Researcher: The target is an RNA 2'-phosphotransferase from unclassified Caudoviricetes, possibly a single domain of it.

Target sequence: MKLYHATDFDNLGKILAEGLKPSAGVIYLAESYEKALAFLSLRNVDTIVVLELEVDIEKCTESFDHNEKMFCSLFHFDTCRAWTYDKTIEVDDIDFSKARKYDRK

Starting nanobody, numbered sequentially along the chain: QVQLVETGGGLVQAGGSLRLSCATSGFAVRGNIVGWYRQAPGKERELVASITSTGSLRYADSVKGRFTISRDNAKNTISLEMNSLKPDDTAVYYCNIIIREEPVQVNWGQGTQVTVSS

The two are predicted to dock like this:
């Protein structure tokens, strides 16, 4: 299943070197590029990159830690579901050519 | 067209020093992520040192205090000063750039051999 992770552009060096590692035990994954972007857009990050990841959804846990109704209202989404993944996503499983860049204007 | 060309590799005795240089063309080093990686025979490629788009430095634990990464934005070059070299530093060293574009671009040099004799 394709899921999406937003990160600071300057984290890509570490991701290229070590893969995408859990932070505080988990990696947060979203339903789309736009929804991943929305989760990170409230932080002070100048350039956000959203990675498209192929993950086994059976190894993910759905997260209910966020206020889904707030995100849907604020960003005009129908849904805003999230999952956690507790293992490293290896660099060979990351296609950087599908990564989208978003600059804060 | 983006190109990265490493120079400065060679054979050096343990305790010696080398300076690697990476000439880049087709794109500026400013505002991008640049780094040096290495791969020894039978091992996975590992990060040696990197510089973020904002200038923050990152080093592998095994090279901290011995290696220094730098960039020269005017000359479009990336350098790695390697001091107190050890046989375990023997590897092919690769220059890398992650280009802030849509889509994100990851480019590698062809590599330069560094061999540290005991």
């Amino acid at each position: 299943m394709k899921l999406y992770h937003a990160t600071d552009f300057d984290n890509l060096g570490k991701i290229l070197a070590e893969g995408l590692k859990p932070s505080a035990g988990v990696i947060y994954l979203a339903e789309s590029y736009e929804k991943a972007l929305a989760f990170l857009s409230l932080r002070n990050v100048d350039t956000i990159v959203v990675l498209e990841l192929e993950v086994d959804i059976e190894k993910c846990t759905e997260s209910f830690d966020h206020n889904e109704k707030m995100f849907c209202s604020l960003f005009h989404f129908d849904t805003c579901r999230a999952w956690t993944y507790d293992k490293t996503i290896e660099v060979d499983d990351i296609d950087f050519s599908k990564a989208r860049k978003y600059d804060r204007k | 067209q983006v190109q990265l060309v490493e120079t400065g590799g060679g054979l050096v005795q343990a305790g010696g020093s080398l300076r690697l240089s990476c000439a880049t063309s087709g794109f500026a080093v400013r505002g991008n992520i640049v780094g040096w990686y290495r791969q020894a025979p039978g091992k996975e490629r590992e990060l040696v040192a990197s510089i973020t788009s904002t200038g923050s430095l990152r080093y592998a634990d095994s090279v901290k205090g011995r290696f220094t990464i730098s960039r020269d934005n005017a000359k479009n070059t990336i350098s790695l000063e390697m001091n107190s070299l050890k046989p375990d530093d023997t590897a092919v060293y690769y220059c890398n750039i992650i280009i802030r574009e849509e889509p994100v671009q990851v480019n590698w040099g062809q590599g330069t051999q560094v061999t540290v004799s005991s």

Modeller: All structures and binding effects here come from computation, not from measurement.

Researcher: The first candidate changes the binder's G to N at position 31 in CDR1 and P to L at position 103 in CDR3. What happens?

Modeller: G31 grazes the target's F9, and P103 rests against the target's S97. The predicted effect is negative, and the starting design remains the parent. The candidate has no reliable modelled pose. Both glycine and proline shape loops, so either replacement might disturb the fit.

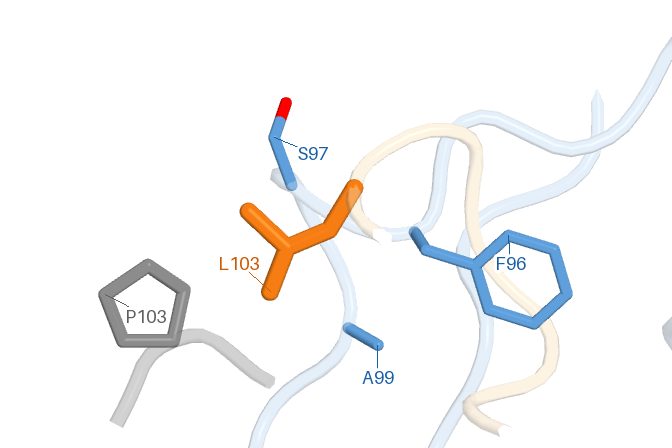
P to L at position 103, overlaid on the parent's pose near target F96, S97 and A99, with the old side chain gray, the new one orange and target residues blue. Throughout, dashed lines are the polar contacts of just the one model drawn; a bond that most other predictions lack is treated as absent in the text.

Researcher: What about N to R at position 96, in CDR3?

Modeller: The binder's N96 just reaches the target's L16. This replacement is expected to hurt and is dropped. No trustworthy pose emerges, but a long, charged arginine may be hard to accommodate beside that leucine.

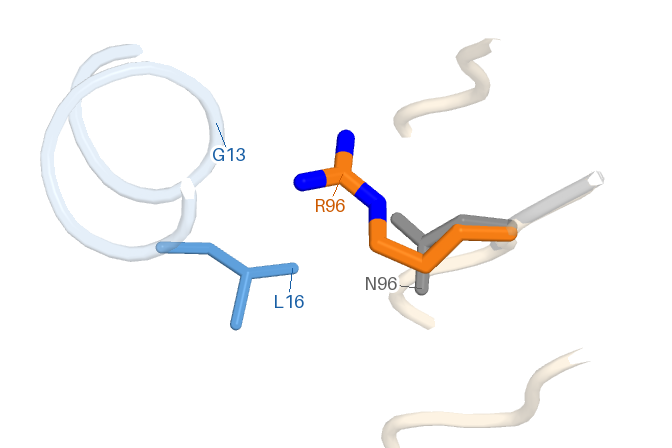
N to R at position 96, overlaid on the parent's pose near target G13 and L16.

Researcher: And S to G at position 53, in CDR2?

Modeller: S53 lies against the target's F9 and hydrogen-bonds to its D10 through both backbone and side chain. The candidate is predicted to bind more weakly, so serine stays. The pose becomes uncertain. Glycine has no hydroxyl to offer the aspartate and may also loosen the loop.

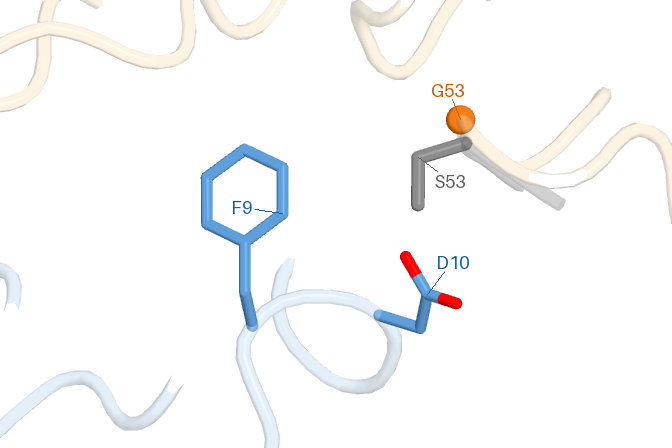
S to G at position 53, with target F9 and D10.

Researcher: Next is E to S at position 102, in CDR3.

Modeller: E102 leans on the target's R100 and hydrogen-bonds to the backbone of the target's K101. The predicted effect is strongly positive, and this becomes the parent. Serine keeps that bond and now sits against K101. Elsewhere, the binder's R45, R58 and R100 gain hydrogen bonds to the target's L16 backbone, D10 backbone and T47, respectively, while the binder's V104 loses touch with target V49. A shorter side chain probably lets the loop settle better against this strand.

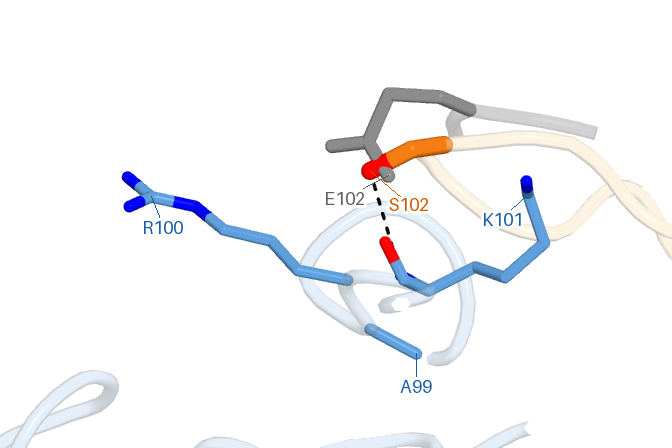
E to S at position 102, with target A99, R100 and K101.

Researcher: How about T to N at position 52 with T to S at position 54, both in CDR2?

Modeller: T52 rests on the target's D10, which T54 only brushes. Predicted binding is about the same, and the parent is kept. The new residues meet D10 much as the old ones do. The binder's R58 gains a salt bridge to target E18, while the binder's Y37, R45 and R58 lose hydrogen bonds to the target backbone, so gains and losses may cancel.

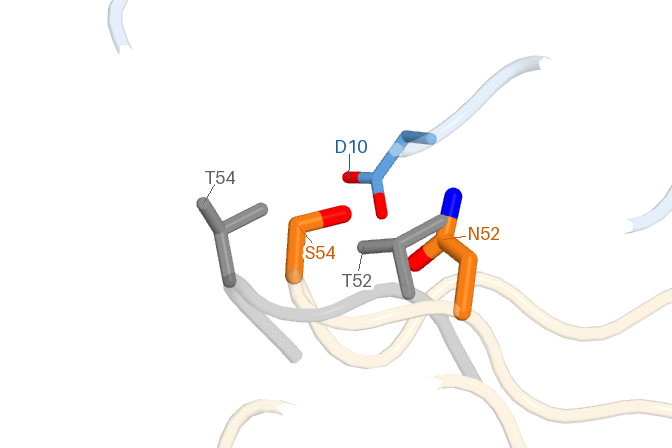
T to N at position 52 and T to S at position 54, with target D10.

Researcher: Take R to N at position 58 in CDR2, with E to Y at position 101 in CDR3.

Modeller: R58 hydrogen-bonds to the backbone of the target's D10, and E101 is at the fringe of the target's K101. Together the replacements are expected to hurt, and neither is kept. N58 makes no lasting contact, and Y101 only skims target K101 and D103. The binder's R100 also comes away from target T47 and K101. Asparagine may be too short, though the tyrosine could share the blame.

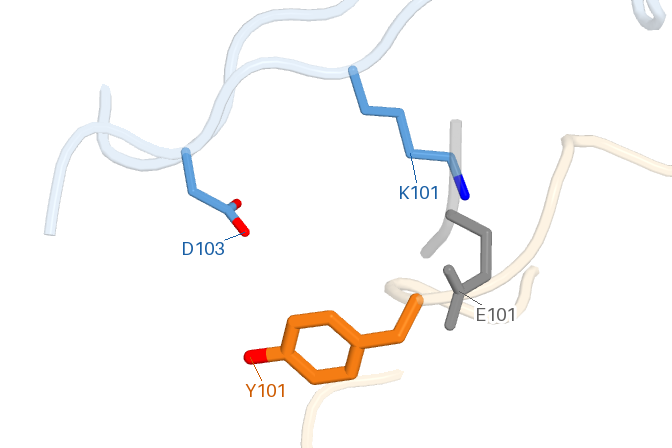
E to Y at position 101, with target K101 and D103.

Researcher: What does S to T at position 102 do?

Modeller: S102 sits against the target's K101 and bonds to its backbone. The predicted effect is negative, so the parent stands. Threonine keeps the bond but leans on the target's R100 instead, and the binder's R45 loses its hydrogen bond to target L16. The added methyl branch may shift how the loop sits.

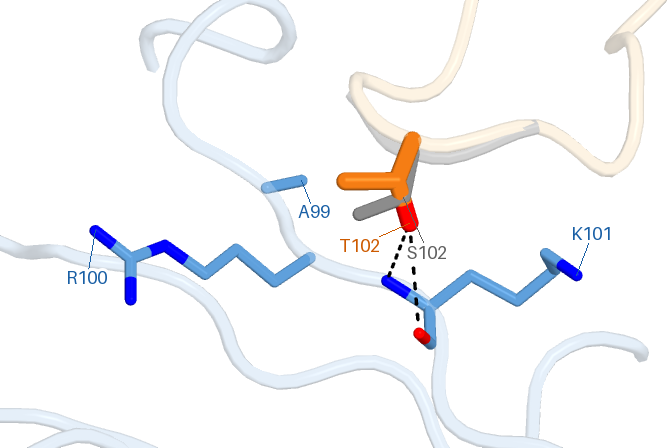
S to T at position 102, with target A99, R100 and K101.

Researcher: Now E to D at position 101 and S to D at position 102.

Modeller: Both face the target's K101, E101 marginally and S102 with its hydrogen bond. This candidate is predicted to bind more tightly and takes over as parent. D101 stays peripheral. D102 keeps the bond, lies against target R100 and K101, and forms a salt bridge with that arginine. The binder's V104 also regains target V49. A short acid plausibly suits this basic patch, although the two replacements are not separated here.

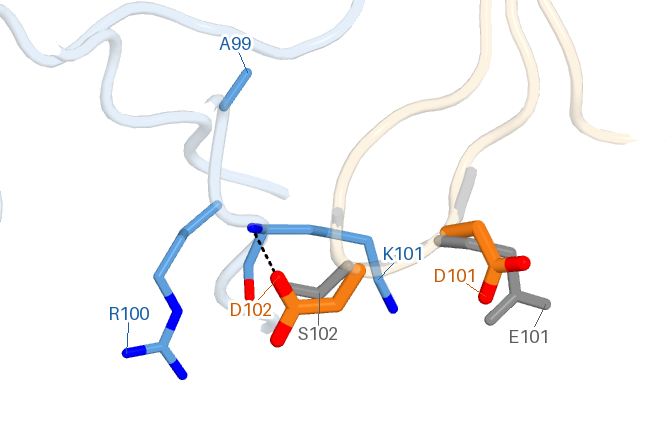
S to D at position 102 and E to D at position 101, with target A99, R100 and K101.

Researcher: And T to K at position 54, together with R to Q at position 58?

Modeller: In this parent, T54 has only glancing contact with the target's D10, and R58 with its K14. The pair is expected to help, and both are carried forward. K54 reaches a target loop and makes a salt bridge with D46, while Q58 lightly touches D10 and K14. The new charge pair may contribute, as may removing a positive charge near K14.

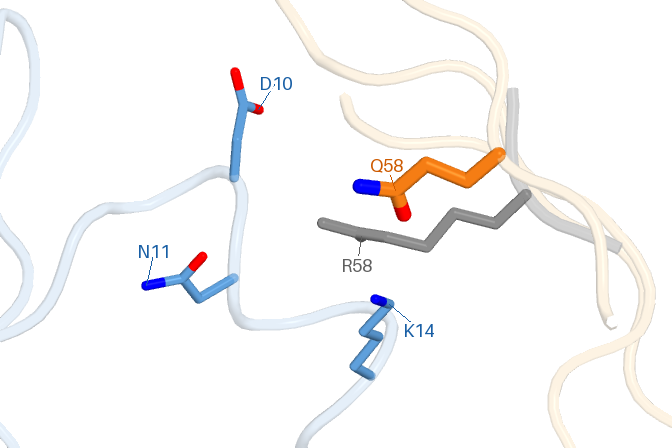
R to Q at position 58, with target D10, N11 and K14.

Researcher: What about D to E at position 102?

Modeller: D102 has its salt bridge to the target's R100 and its hydrogen bond to the K101 backbone. Predicted binding is much weaker, and aspartate stays. Glutamate retains only the hydrogen bond, and the binder's V104 loses a backbone-to-backbone bond with target A99. With the charge unchanged, the extra length is the likely problem.

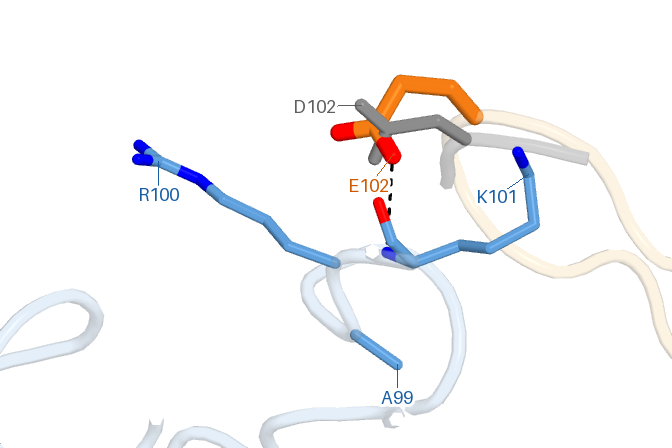
D to E at position 102, with target A99, R100 and K101.

Researcher: The next candidate has I to R at position 98 and V to A at position 104, both in CDR3.

Modeller: I98 contacts the target's F9, L12 and L16. V104 nestles among target F9, L12, V49 and A99, bonding to the last through the backbone. The predicted effect is strongly negative, and the candidate is set aside. There is no dependable pose to inspect. Arginine brings charge to a hydrophobic patch and alanine probably leaves a gap, so either could be responsible.

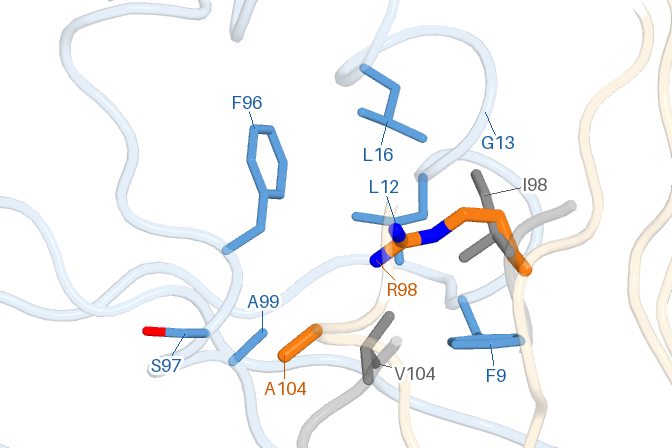
V to A at position 104 and I to R at position 98, with target F9, L12, G13, L16, F96, S97 and A99.

Researcher: How does I to V at position 99 in CDR3 fare alongside D to E at position 102?

Modeller: I99 grazes the target's F9, and D102 grips target R100 and K101. This is expected to hurt badly, so the parent is unchanged. V99 is just as marginal, while E102 touches the arginine without a salt bridge. The glutamate alone causes a large predicted loss, so little can be concluded about the valine.

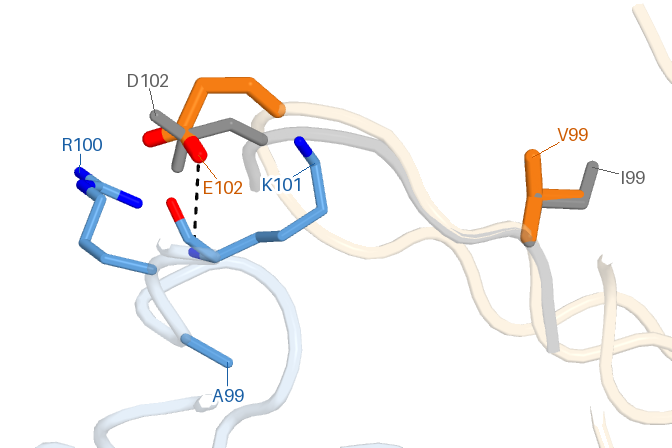
D to E at position 102 and I to V at position 99, with target A99, R100 and K101.

Researcher: And I to T at position 98?

Modeller: I98 spans the target's F9, L12 and L16. The predicted effect is neutral, and isoleucine is retained. Threonine keeps F9 and L12 but lets go of L16. Its similar branched shape apparently covers enough of the patch.

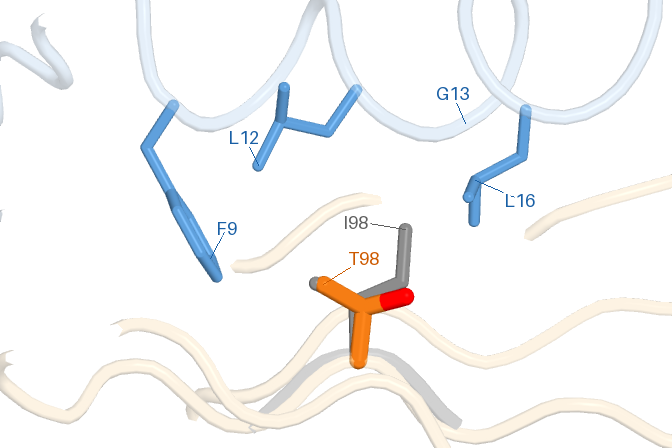
I to T at position 98, with target F9, L12, G13 and L16.

Researcher: Consider S to V at position 53 with V to F at position 104.

Modeller: S53 hydrogen-bonds to the target's D10, and V104 occupies the hydrophobic site by target L12 and A99. The candidate is predicted to bind far more weakly and is dropped. V53 keeps only the backbone bond to D10. F104 has valine's neighbours but loses the backbone bond to A99, and the binder's K54 swaps target D46 for D8. The missing hydroxyl, the bulky ring or both may be at fault.

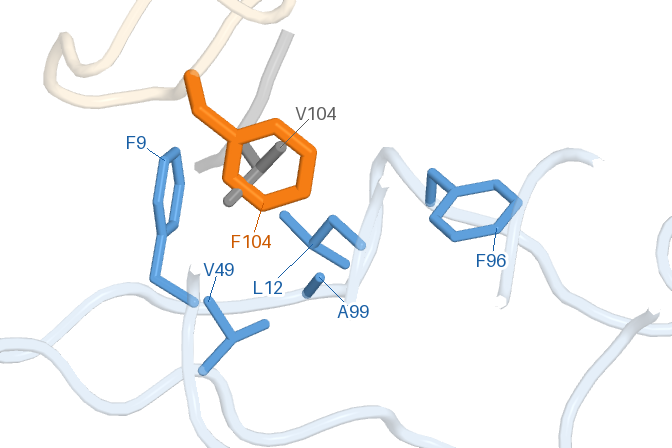
V to F at position 104, with target F9, L12, V49, F96 and A99.

Researcher: What comes of D to Q at position 102?

Modeller: D102 lies along target R100 and K101, pairing with the arginine's charge. The replacement is expected to hurt and is not kept. Glutamine preserves the packing and the hydrogen bond to K101, but cannot form the salt bridge. Length may matter too, since short, uncharged serine is predicted to do much better than glutamate.

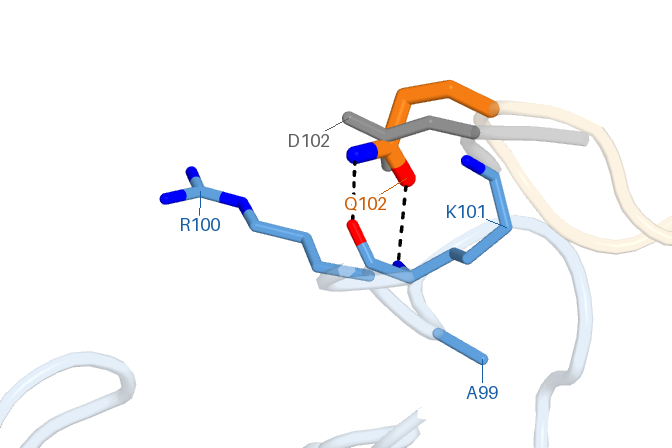
D to Q at position 102, with target A99, R100 and K101.

Researcher: Now K to Y at position 54, and V to E at position 106 in CDR3.

Modeller: K54 forms a salt bridge with the target's D46, and V106 sits against target L16 and F96. The predicted effect is sharply negative, so the parent stays. The candidate cannot be placed with confidence. It removes a charge pair and puts an acid at a hydrophobic contact, and either could be costly.

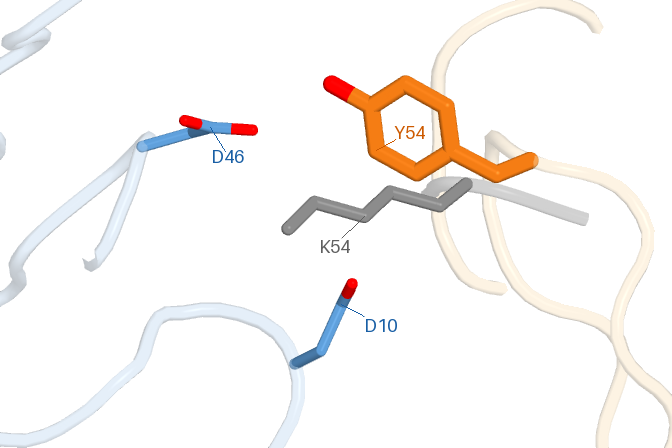
K to Y at position 54, overlaid on the parent's pose near target D10 and D46.

Researcher: What about Q to N at position 58 with D to E at position 102?

Modeller: Q58 brushes the target's D10 and K14, while D102 holds target R100 and K101. Binding is predicted to be much weaker, and neither replacement is adopted. N58 has no persistent partner, and E102 keeps only faint contact with K101. The glutamate could account for the loss without the asparagine.

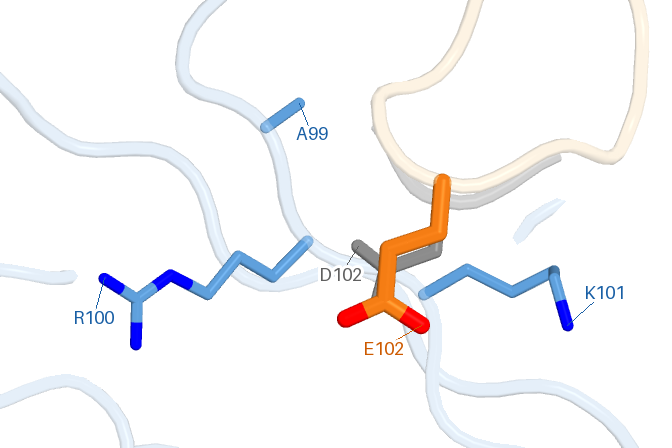
D to E at position 102, with target A99, R100 and K101.

Researcher: And I to L at position 33 in CDR1, with R to F at position 100 in CDR3?

Modeller: I33 contacts the target's F9 and D10, and the binder's R100 lies across target F9, T47 and K101. The predicted effect is negative, leaving the parent in place. L33 additionally reaches target L12, and F100 reaches target V49 and D103. However, the binder's K54 trades target D46 for D10, and its D102 loses the bond to the K101 backbone. The wider packing seems not to repay those disruptions.

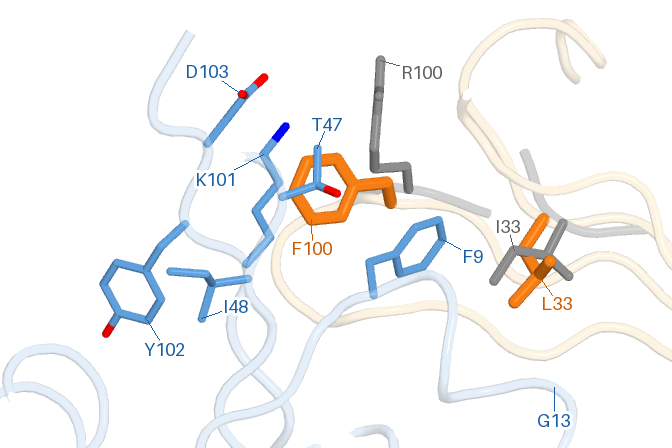
R to F at position 100 and I to L at position 33, with target F9, G13, T47, I48, K101, Y102 and D103.

Researcher: Which design comes out best overall?

Modeller: The current parent, with T to K at position 54, R to Q at position 58, and E to D at positions 101 and 102. It has a confidently modelled interface and is predicted to bind much more tightly than the start.

Its sequence is: QVQLVETGGGLVQAGGSLRLSCATSGFAVRGNIVGWYRQAPGKERELVASITSKGSLQYADSVKGRFTISRDNAKNTISLEMNSLKPDDTAVYYCNIIIRDDPVQVNWGQGTQVTVSS

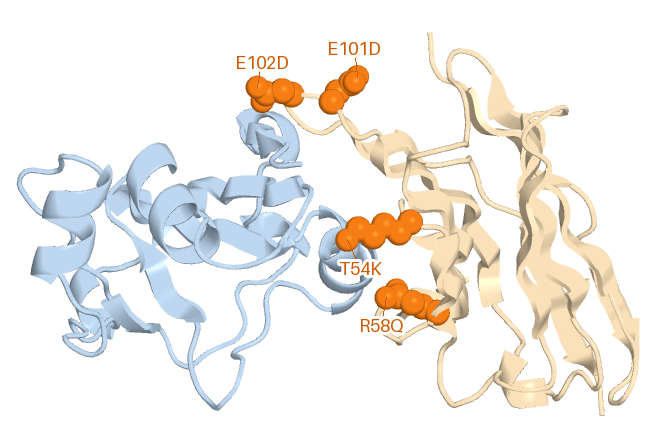
The final complex, with the target pale blue, the binder pale orange and the side chains that differ from the start as orange spheres.

Researcher: So what does this target want from a binder?

Modeller: The predictions favor hydrophobic cover for the target's F9, L12, L16 and neighbouring F96, supplied by the binder's I33, I98, V104 and V106, with framework Y37 and W108 against L16. Threonine is tolerated at position 98.

Around that patch, they favor well-placed polar groups. The clearest case is binder position 102, which suits a short, unbranched side chain: serine, or aspartate, which can pair with the target's R100. The best design also has S53 bonding to target D10, K54 pairing with target D46, and the binder's R100 lying across target F9, T47 and K101.

The predictions argue against glutamate, glutamine or threonine at position 102, glycine at 53 and arginine at 96. Charge at 98 or 106 and a smaller or larger residue at 104 also look unfavorable, though those appear only in paired replacements.